Target, ADP-ribosylation factor-like protein 2-binding protein from Hemiptera (possibly a single domain of it): MEDESCDEGFTLSNSELENRFHQIIGSIEDILIGEDVEFSNLQLHFLEKYWMEFEDVDENKFIYMDIFQEYTQSIEALLENKLAACIPDFDMHQFISDLMSRKEELDGEVFEMLFTLTDFNEFKEMFLDYRARKEGRVQDLSQSIFITSFK

Starting design, a 90-residue minibinder: SITEEELTRIVAEAAGASEQNAEMVLFAVGRVLYYEDLSPEELMEEVREIARKLLKEEQAERFIERVEELAEEDIEELREAIRAVERKYR

Backbone model:
Amino acid sequence: MEDESCDEGFTLSNSELENRFHQIIGSIEDILIGEDVEFSNLQLHFLEKYWMEFEDVDENKFIYMDIFQEYTQSIEALLENKLAACIPDFDMHQFISDLMSRKEELDGEVFEMLFTLTDFNEFKEMFLDYRARKEGRVQDLSQSIFITSFK
Amino acid sequence: SITEEELTRIVAEAAGASEQNAEMVLFAVGRVLYYEDLSPEELMEEVREIARKLLKEEQAERFIERVEELAEEDIEELREAIRAVERKYR
């Protein structure tokens, strides 16, 4: 009479959850790669503002944690605004949680960018890579098309 | 109970690392805890993974060993102290 999926109301099946996750990723790809440069400008703003703070040395700075929080809040707000406009009932917190739970199975340029929001080491490496390019910028300019894909 | 400042000091000392480096590891683990409910085993795996990424090899292993000792004493107190480290920056 009753099945397990009805007891908690709106429980999505595994295939529905997978489809929703892929819908979200597809929309993020459009945001990252499309003609609208709002995302790339925001990410570049943080890189240009803070790259000199990040040093490739053993000692880390307390400011790294402040910059990480500012970066993630800004990027997440932009993504949430754009995704909420095209994905019904979009929940940024739930999406980040889903992303973290799948980190071992996901790869590619979009996911590498997304992991800078969730993984402090990926975040720090993004800034160190940018610093290296600024310090050898002729080499970086000839090779770079998408900053977060440069590892 | 252990405060976030006491936790940072204890694990920094054990690792032979600065408090800034120790706090960075704890902050990064706390960031994961903000988004995910981790079992005790999953929490310790995150501690190991992040410490090894952010600290020198010998420092990371001492850091992990000390955190594992604290977890054996009271895993929920450890979890809450780690959350408090991250919360400082929110």

The site is a mostly helical face of the target, together with a loop running through D58, E59 and N60. The binder meets it chiefly with helix 2. At one end, binder S18 and N21 hydrogen-bond to the target loop. In the middle, binder M24 and F27 lie across a hydrophobic patch formed by target Y64, M65, F68 and F120. At the other end, binder Y34 and Y35 reach the target helix bearing H93 to M100. Helices 3 and 5 of the binder add contacts along the sides.

All structures and effects on binding described here are a prediction model's presumably reasonable guesses, and none has been measured. Each variant is built on the current lead, initially the starting design, and compared with it. Substitutions are always in the binder.

L54→Q is expected to enhance affinity. The leucine, in helix 3, only grazes target F120 and N121, whereas the glutamine settles against N121. An amide is plausibly a better neighbor for asparagine than a hydrocarbon with little to bury itself against. Elsewhere, binder Y35 gains contact with target S97 and binder Y89 a backbone hydrogen bond with target Q69, while binder R31 loses its hold on target F68 and T72. This variant becomes the current lead.

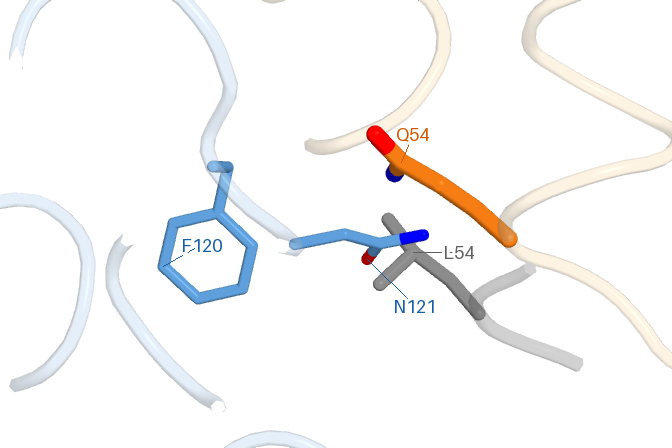
L54→Q beside target F120 and N121, with the old side chain in gray, the new one in orange and target residues in blue. Throughout, dashed lines are the polar contacts of just the one model drawn; the description keeps to bonds found in a majority of the models.

F27→N is expected to reduce affinity. The phenylalanine in helix 2 covers target M65 and F68, but asparagine reaches only M65. Binder R31 comes to rest on F68, which apparently does not make up for trading an aromatic ring for a small polar group on a hydrophobic surface.

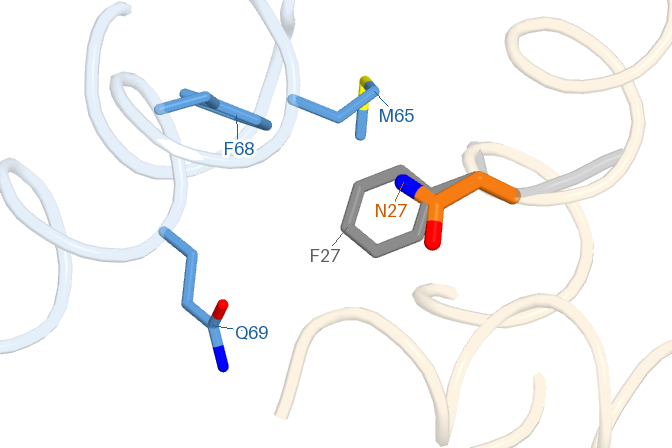
F27→N with target M65, F68 and Q69.

R90→L lowers the predicted affinity. The binder's C-terminal arginine only brushes target Q69 and Q73, and leucine makes firmer contact with Q69. Several contacts shift elsewhere, with binder Y35, Q54 and K56 losing packing against target S97, N121 and D58, respectively. A hydrophobic residue may have little to gain at this polar edge.

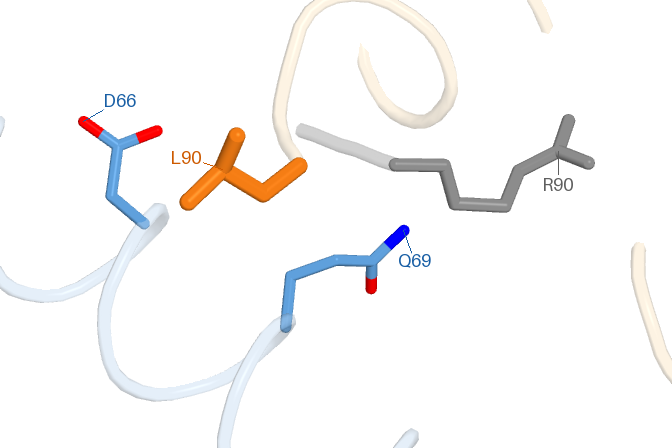
R90→L with target D66 and Q69, the old binder superimposed on the new pose.

With Y34→K, binding is expected to weaken. The backbone hydrogen bond to target H93 survives, since it needs no particular side chain, but the packing against that histidine is lost. The flat tyrosine ring probably offers H93 a surface that a flexible lysine cannot.

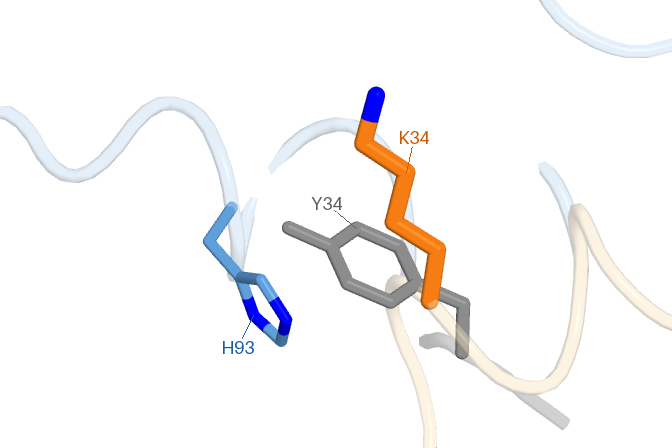
Y34→K next to target H93.

R90→I is predicted to reduce affinity. Like the arginine, isoleucine hardly engages target Q69 or Q73, while binder M24 loses contact with target N60 and binder Y35 with target S97. Both aliphatic replacements fall short, perhaps because arginine better suits polar surroundings on an acidic target, although the direct contacts do not settle this.

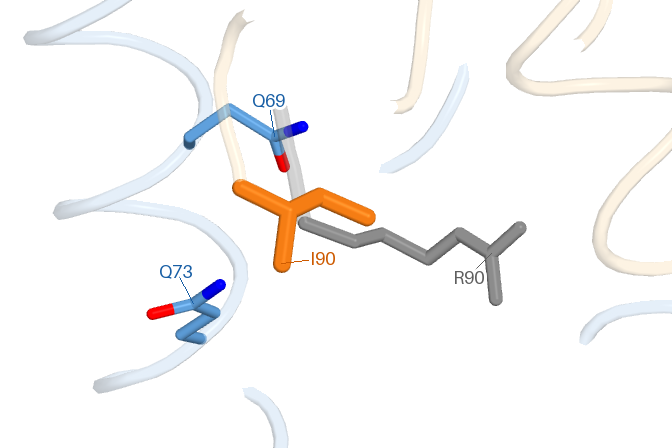
R90→I near target Q69 and Q73.

M24→N gives a lower expected affinity. In the current lead, this helix 2 methionine fits among target N60, M65 and F120. Asparagine keeps M65 and F120 but no longer reaches N60, and its amide is likely a poor match for those hydrophobic neighbors. The hydrogen bond from binder S18 to target E59 also disappears, as does the salt bridge from binder K56 to target D58.

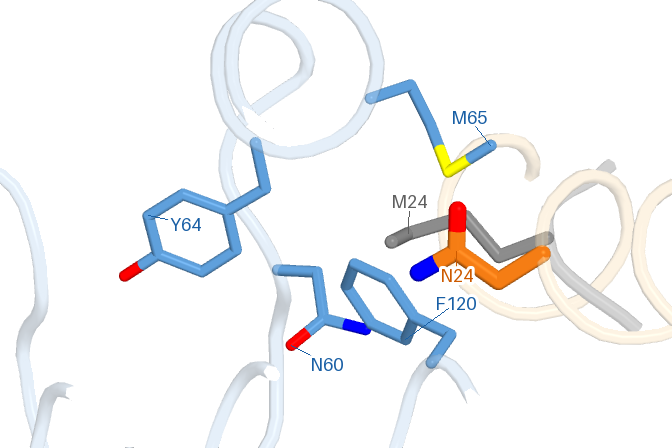
M24→N among target N60, Y64, M65 and F120.

Y35→F is expected to reduce affinity. Phenylalanine retains the packing against target H93, I96, S97 and M100 and the backbone hydrogen bond to S97, so the contacts offer no explanation. The missing hydroxyl bonds to target E76 in the starting design, but not in the current lead, which makes its role here only a possibility.

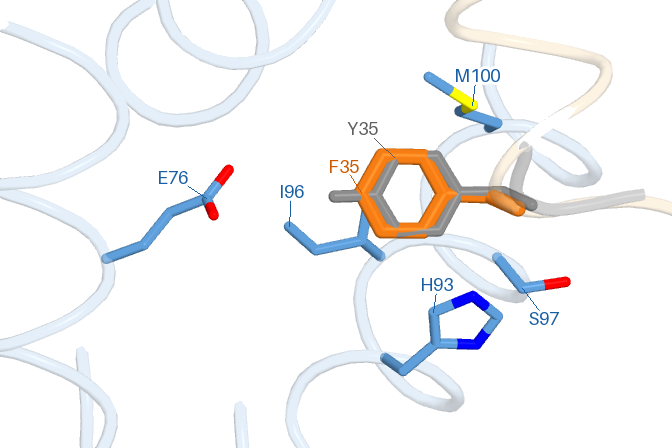
Y35→F with target E76, H93, I96, S97 and M100.

A large drop in affinity is predicted for S18→K. The serine, in the loop before helix 2, hydrogen-bonds to target E59. Lysine lies along that glutamate and forms a salt bridge with it, but binder F27 loses contact with target M65, and binder Q54 with target N121. One reading is that the longer side chain disturbs how the binder sits, at a cost the new charge pair cannot repay.

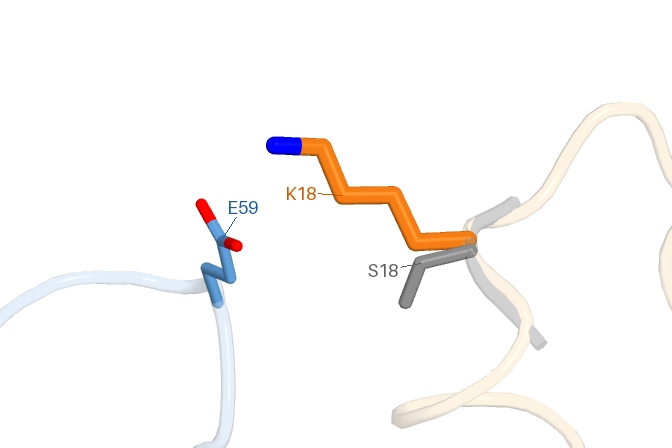
S18→K beside target E59.

F27→Y reduces the expected affinity. Tyrosine preserves the contacts with target M65 and F68 and adds a hydrogen bond to target Q69, so no lost contact accounts for the result. The cost of drawing a hydroxyl out of water next to a hydrophobic patch may exceed what the bond returns.

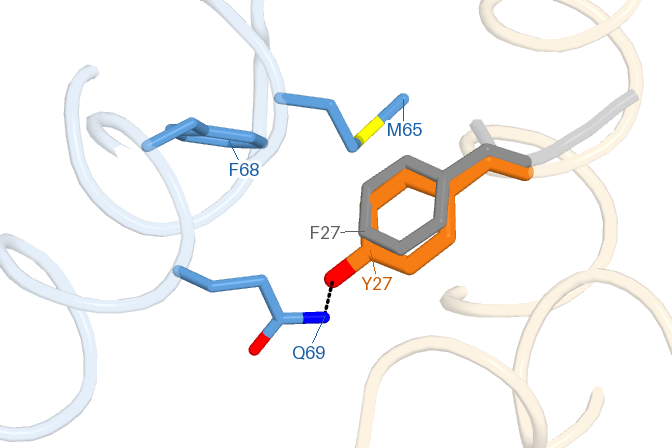
F27→Y with target M65, F68 and Q69.

For E36→M, affinity is expected to rise. In the current lead, this glutamate in the loop after helix 2 makes only glancing contact with target S97, M100 and S101. Methionine packs against M100 and S101, plausibly because a flexible, uncharged chain can cover the target's methionine more readily than a carboxylate. Binder Y35 also regains its hydrogen bond to target E76, and binder E23 rests on target F62 and M65, though binder Q54 and K56 lose some packing. The current lead now carries L54→Q/E36→M.

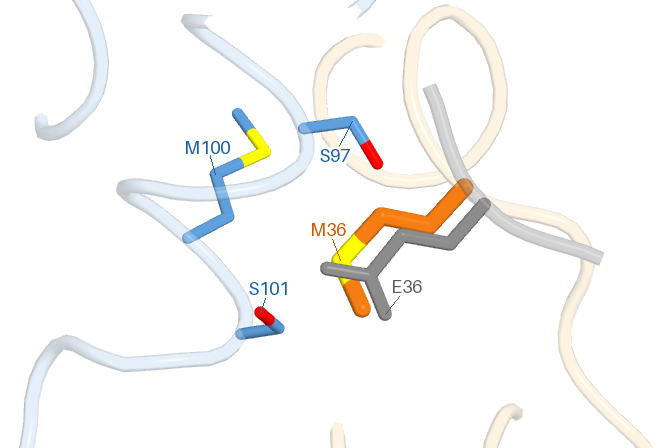
E36→M with target S97, M100 and S101.

Y89→S is expected to reduce affinity sharply. From helix 5, the tyrosine spans target M65 and D66, while serine touches only M65. Binder E23 also loses contact with target F62, and binder R90 gains one with target Q69. The size of the effect suggests that the large ring helps close off this side of the hydrophobic patch.

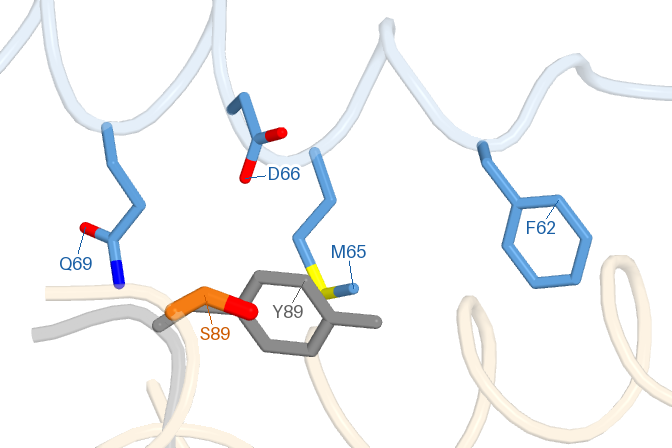
Y89→S with target F62, M65, D66 and Q69.

M24→I leaves the predicted affinity about the same. Isoleucine keeps target N60, M65 and F120 and gives up the contact that methionine makes with Y64 in the current lead. Unlike asparagine it preserves the hydrophobic character, which may be why it is tolerated. It is not carried forward.

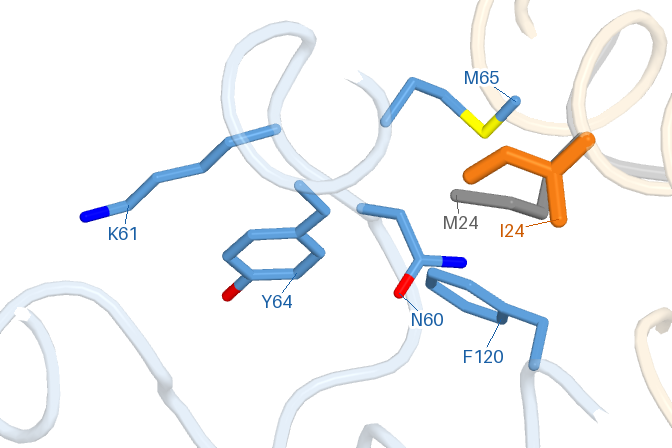
M24→I among target N60, K61, Y64, M65 and F120.

Little change in affinity is expected from E23→M. The helix 2 glutamate leans on target F62 and M65, whereas methionine merely skims M65. Binder Q20 gains contacts with target N60 and the backbone of K61, while the hydrogen bonds from binder R31 to target Q69 and from binder Y35 to target E76 are lost. Gains and losses may roughly cancel, and the current lead keeps E23.

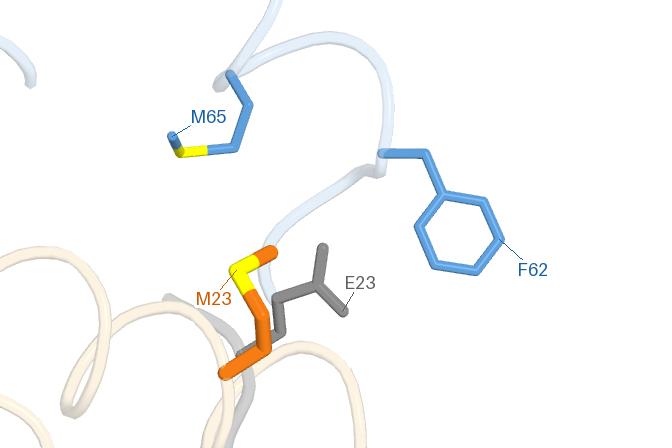
E23→M near target F62 and M65.

M24→L is expected to enhance affinity. Leucine contacts target N60, M65 and F120 and drops Y64, just as isoleucine does, but here binder V32 also comes against target M100. The local contacts do not distinguish the two isomers. Leucine may fit the space better, and it generally favors a helix more than isoleucine while having less flexibility to lose than methionine. It joins the current lead, giving L54→Q/E36→M/M24→L.

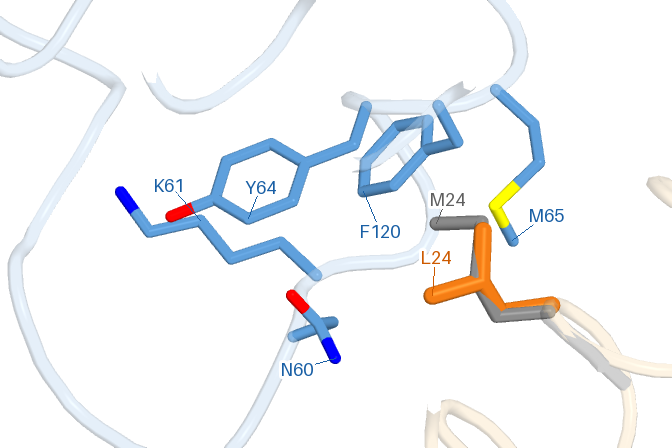
M24→L among target N60, K61, Y64, M65 and F120.

K53→R has essentially no effect on predicted affinity. Either side chain extends from helix 3 to form a salt bridge with target D119 and touch N121, and either sits close to the like charge of target K103. Binder V32 loses its contact with target M100. The two positive residues seem interchangeable here, and lysine stays.

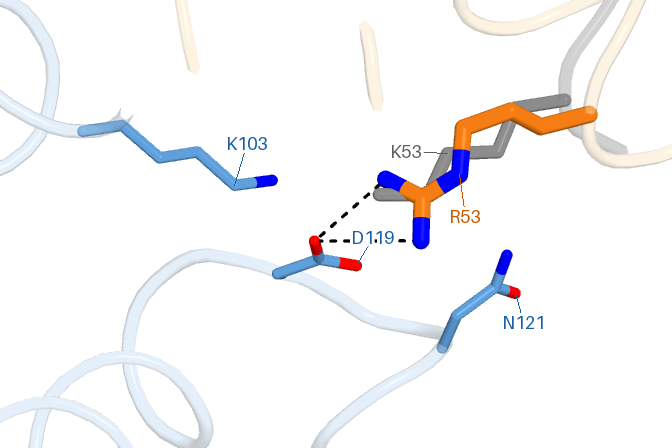
K53→R with target K103, D119 and N121.

With F27→L, expected affinity falls steeply. Leucine keeps target M65 but, like asparagine, fails to reach F68. Binder E23, M36 and Y89 also lose contacts with target F62, S97 and D66, respectively. Hydrophobicity alone appears insufficient at this position, which probably needs the reach and flat shape of the ring.

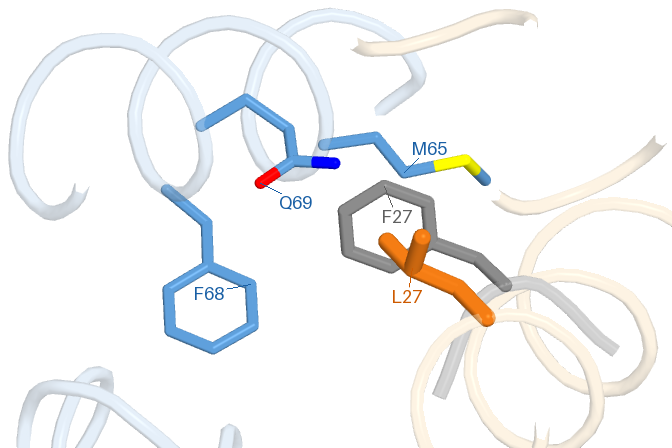
F27→L with target M65, F68 and Q69.

E23→K is expected to weaken binding. Lysine stays on target M65 but leaves F62, and a restored salt bridge between binder K56 and target D58 does not rescue it. Methionine also leaves F62 without a net penalty, so that loss is unlikely to be the whole cause. The charge reversal may contribute, though no contact shows how.

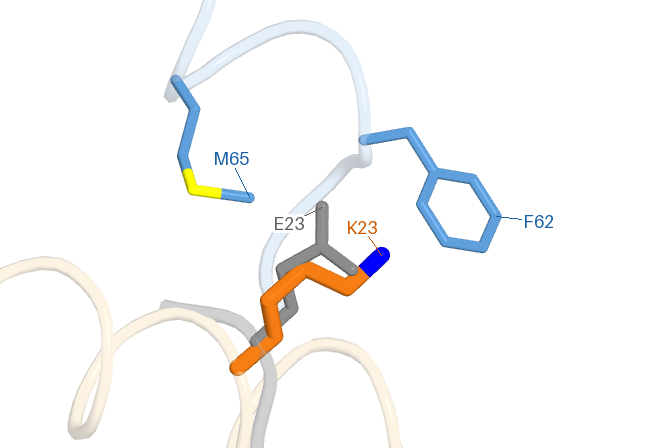
E23→K near target F62 and M65.

F27→Y, now made in the lead containing M36 and L24, is expected to reduce affinity greatly. The ring still covers target M65 and F68, but this time makes no hydrogen bond to Q69. Binder R31 loses target F68 and Q69 and pairs with target E76, and binder E23 loses target F62. Tyrosine is disfavored in both backgrounds, which suggests that the hydroxyl is awkward to accommodate whether or not it finds a partner.

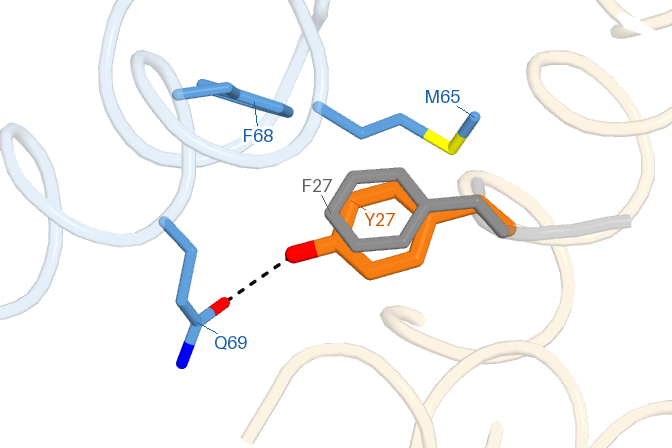
F27→Y in the updated lead, with target M65, F68 and Q69.

The best design overall carries L54→Q/E36→M/M24→L. It is predicted to bind far better than the starting design, and its modelled interface is confident. In that model, binder Q54 hydrogen-bonds to target N121, and binder M36 rests on target S97 and M100.

Final sequence: SITEEELTRIVAEAAGASEQNAELVLFAVGRVLYYMDLSPEELMEEVREIARKQLKEEQAERFIERVEELAEEDIEELREAIRAVERKYR

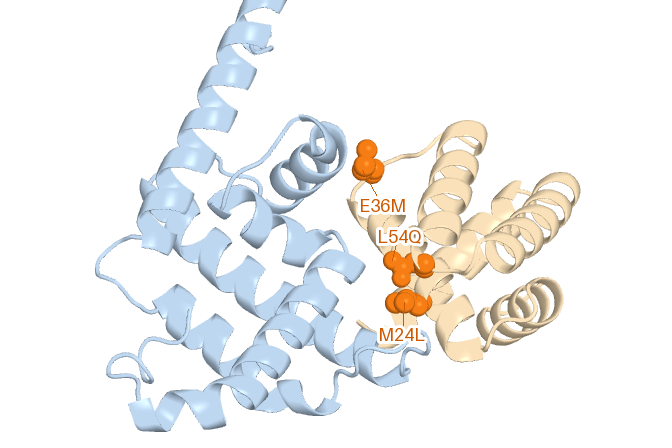
The whole final complex, with the target in pale blue, the binder in pale orange and the side chains that differ from the start as orange spheres.

The predictions favor a binder that covers the target's M65, F68 and F120 patch with well-fitted, largely nonpolar side chains. That means phenylalanine at binder position 27, leucine at 24 and the large ring of tyrosine at 89. Along the target helix from H93 to M100, they favor tyrosines at binder positions 34 and 35 and methionine over glutamate at 36.

Around the edges, the predictions favor polar residues in the binder: a small serine at 18 for target E59, glutamine at 54 for target N121, lysine or arginine at 53 for target D119, and arginine at 90. Binder N21 and R31 supply further hydrogen bonds, but neither is varied here, and position 23 accepts glutamate or methionine. The changes to avoid are a smaller or hydroxylated side chain at 27, serine at 89, asparagine at 24, loss of the hydroxyl at 35, lysine at 18, 23 or 34, and leucine or isoleucine at 90. An added hydrogen bond or salt bridge is not by itself enough to raise predicted affinity on this surface.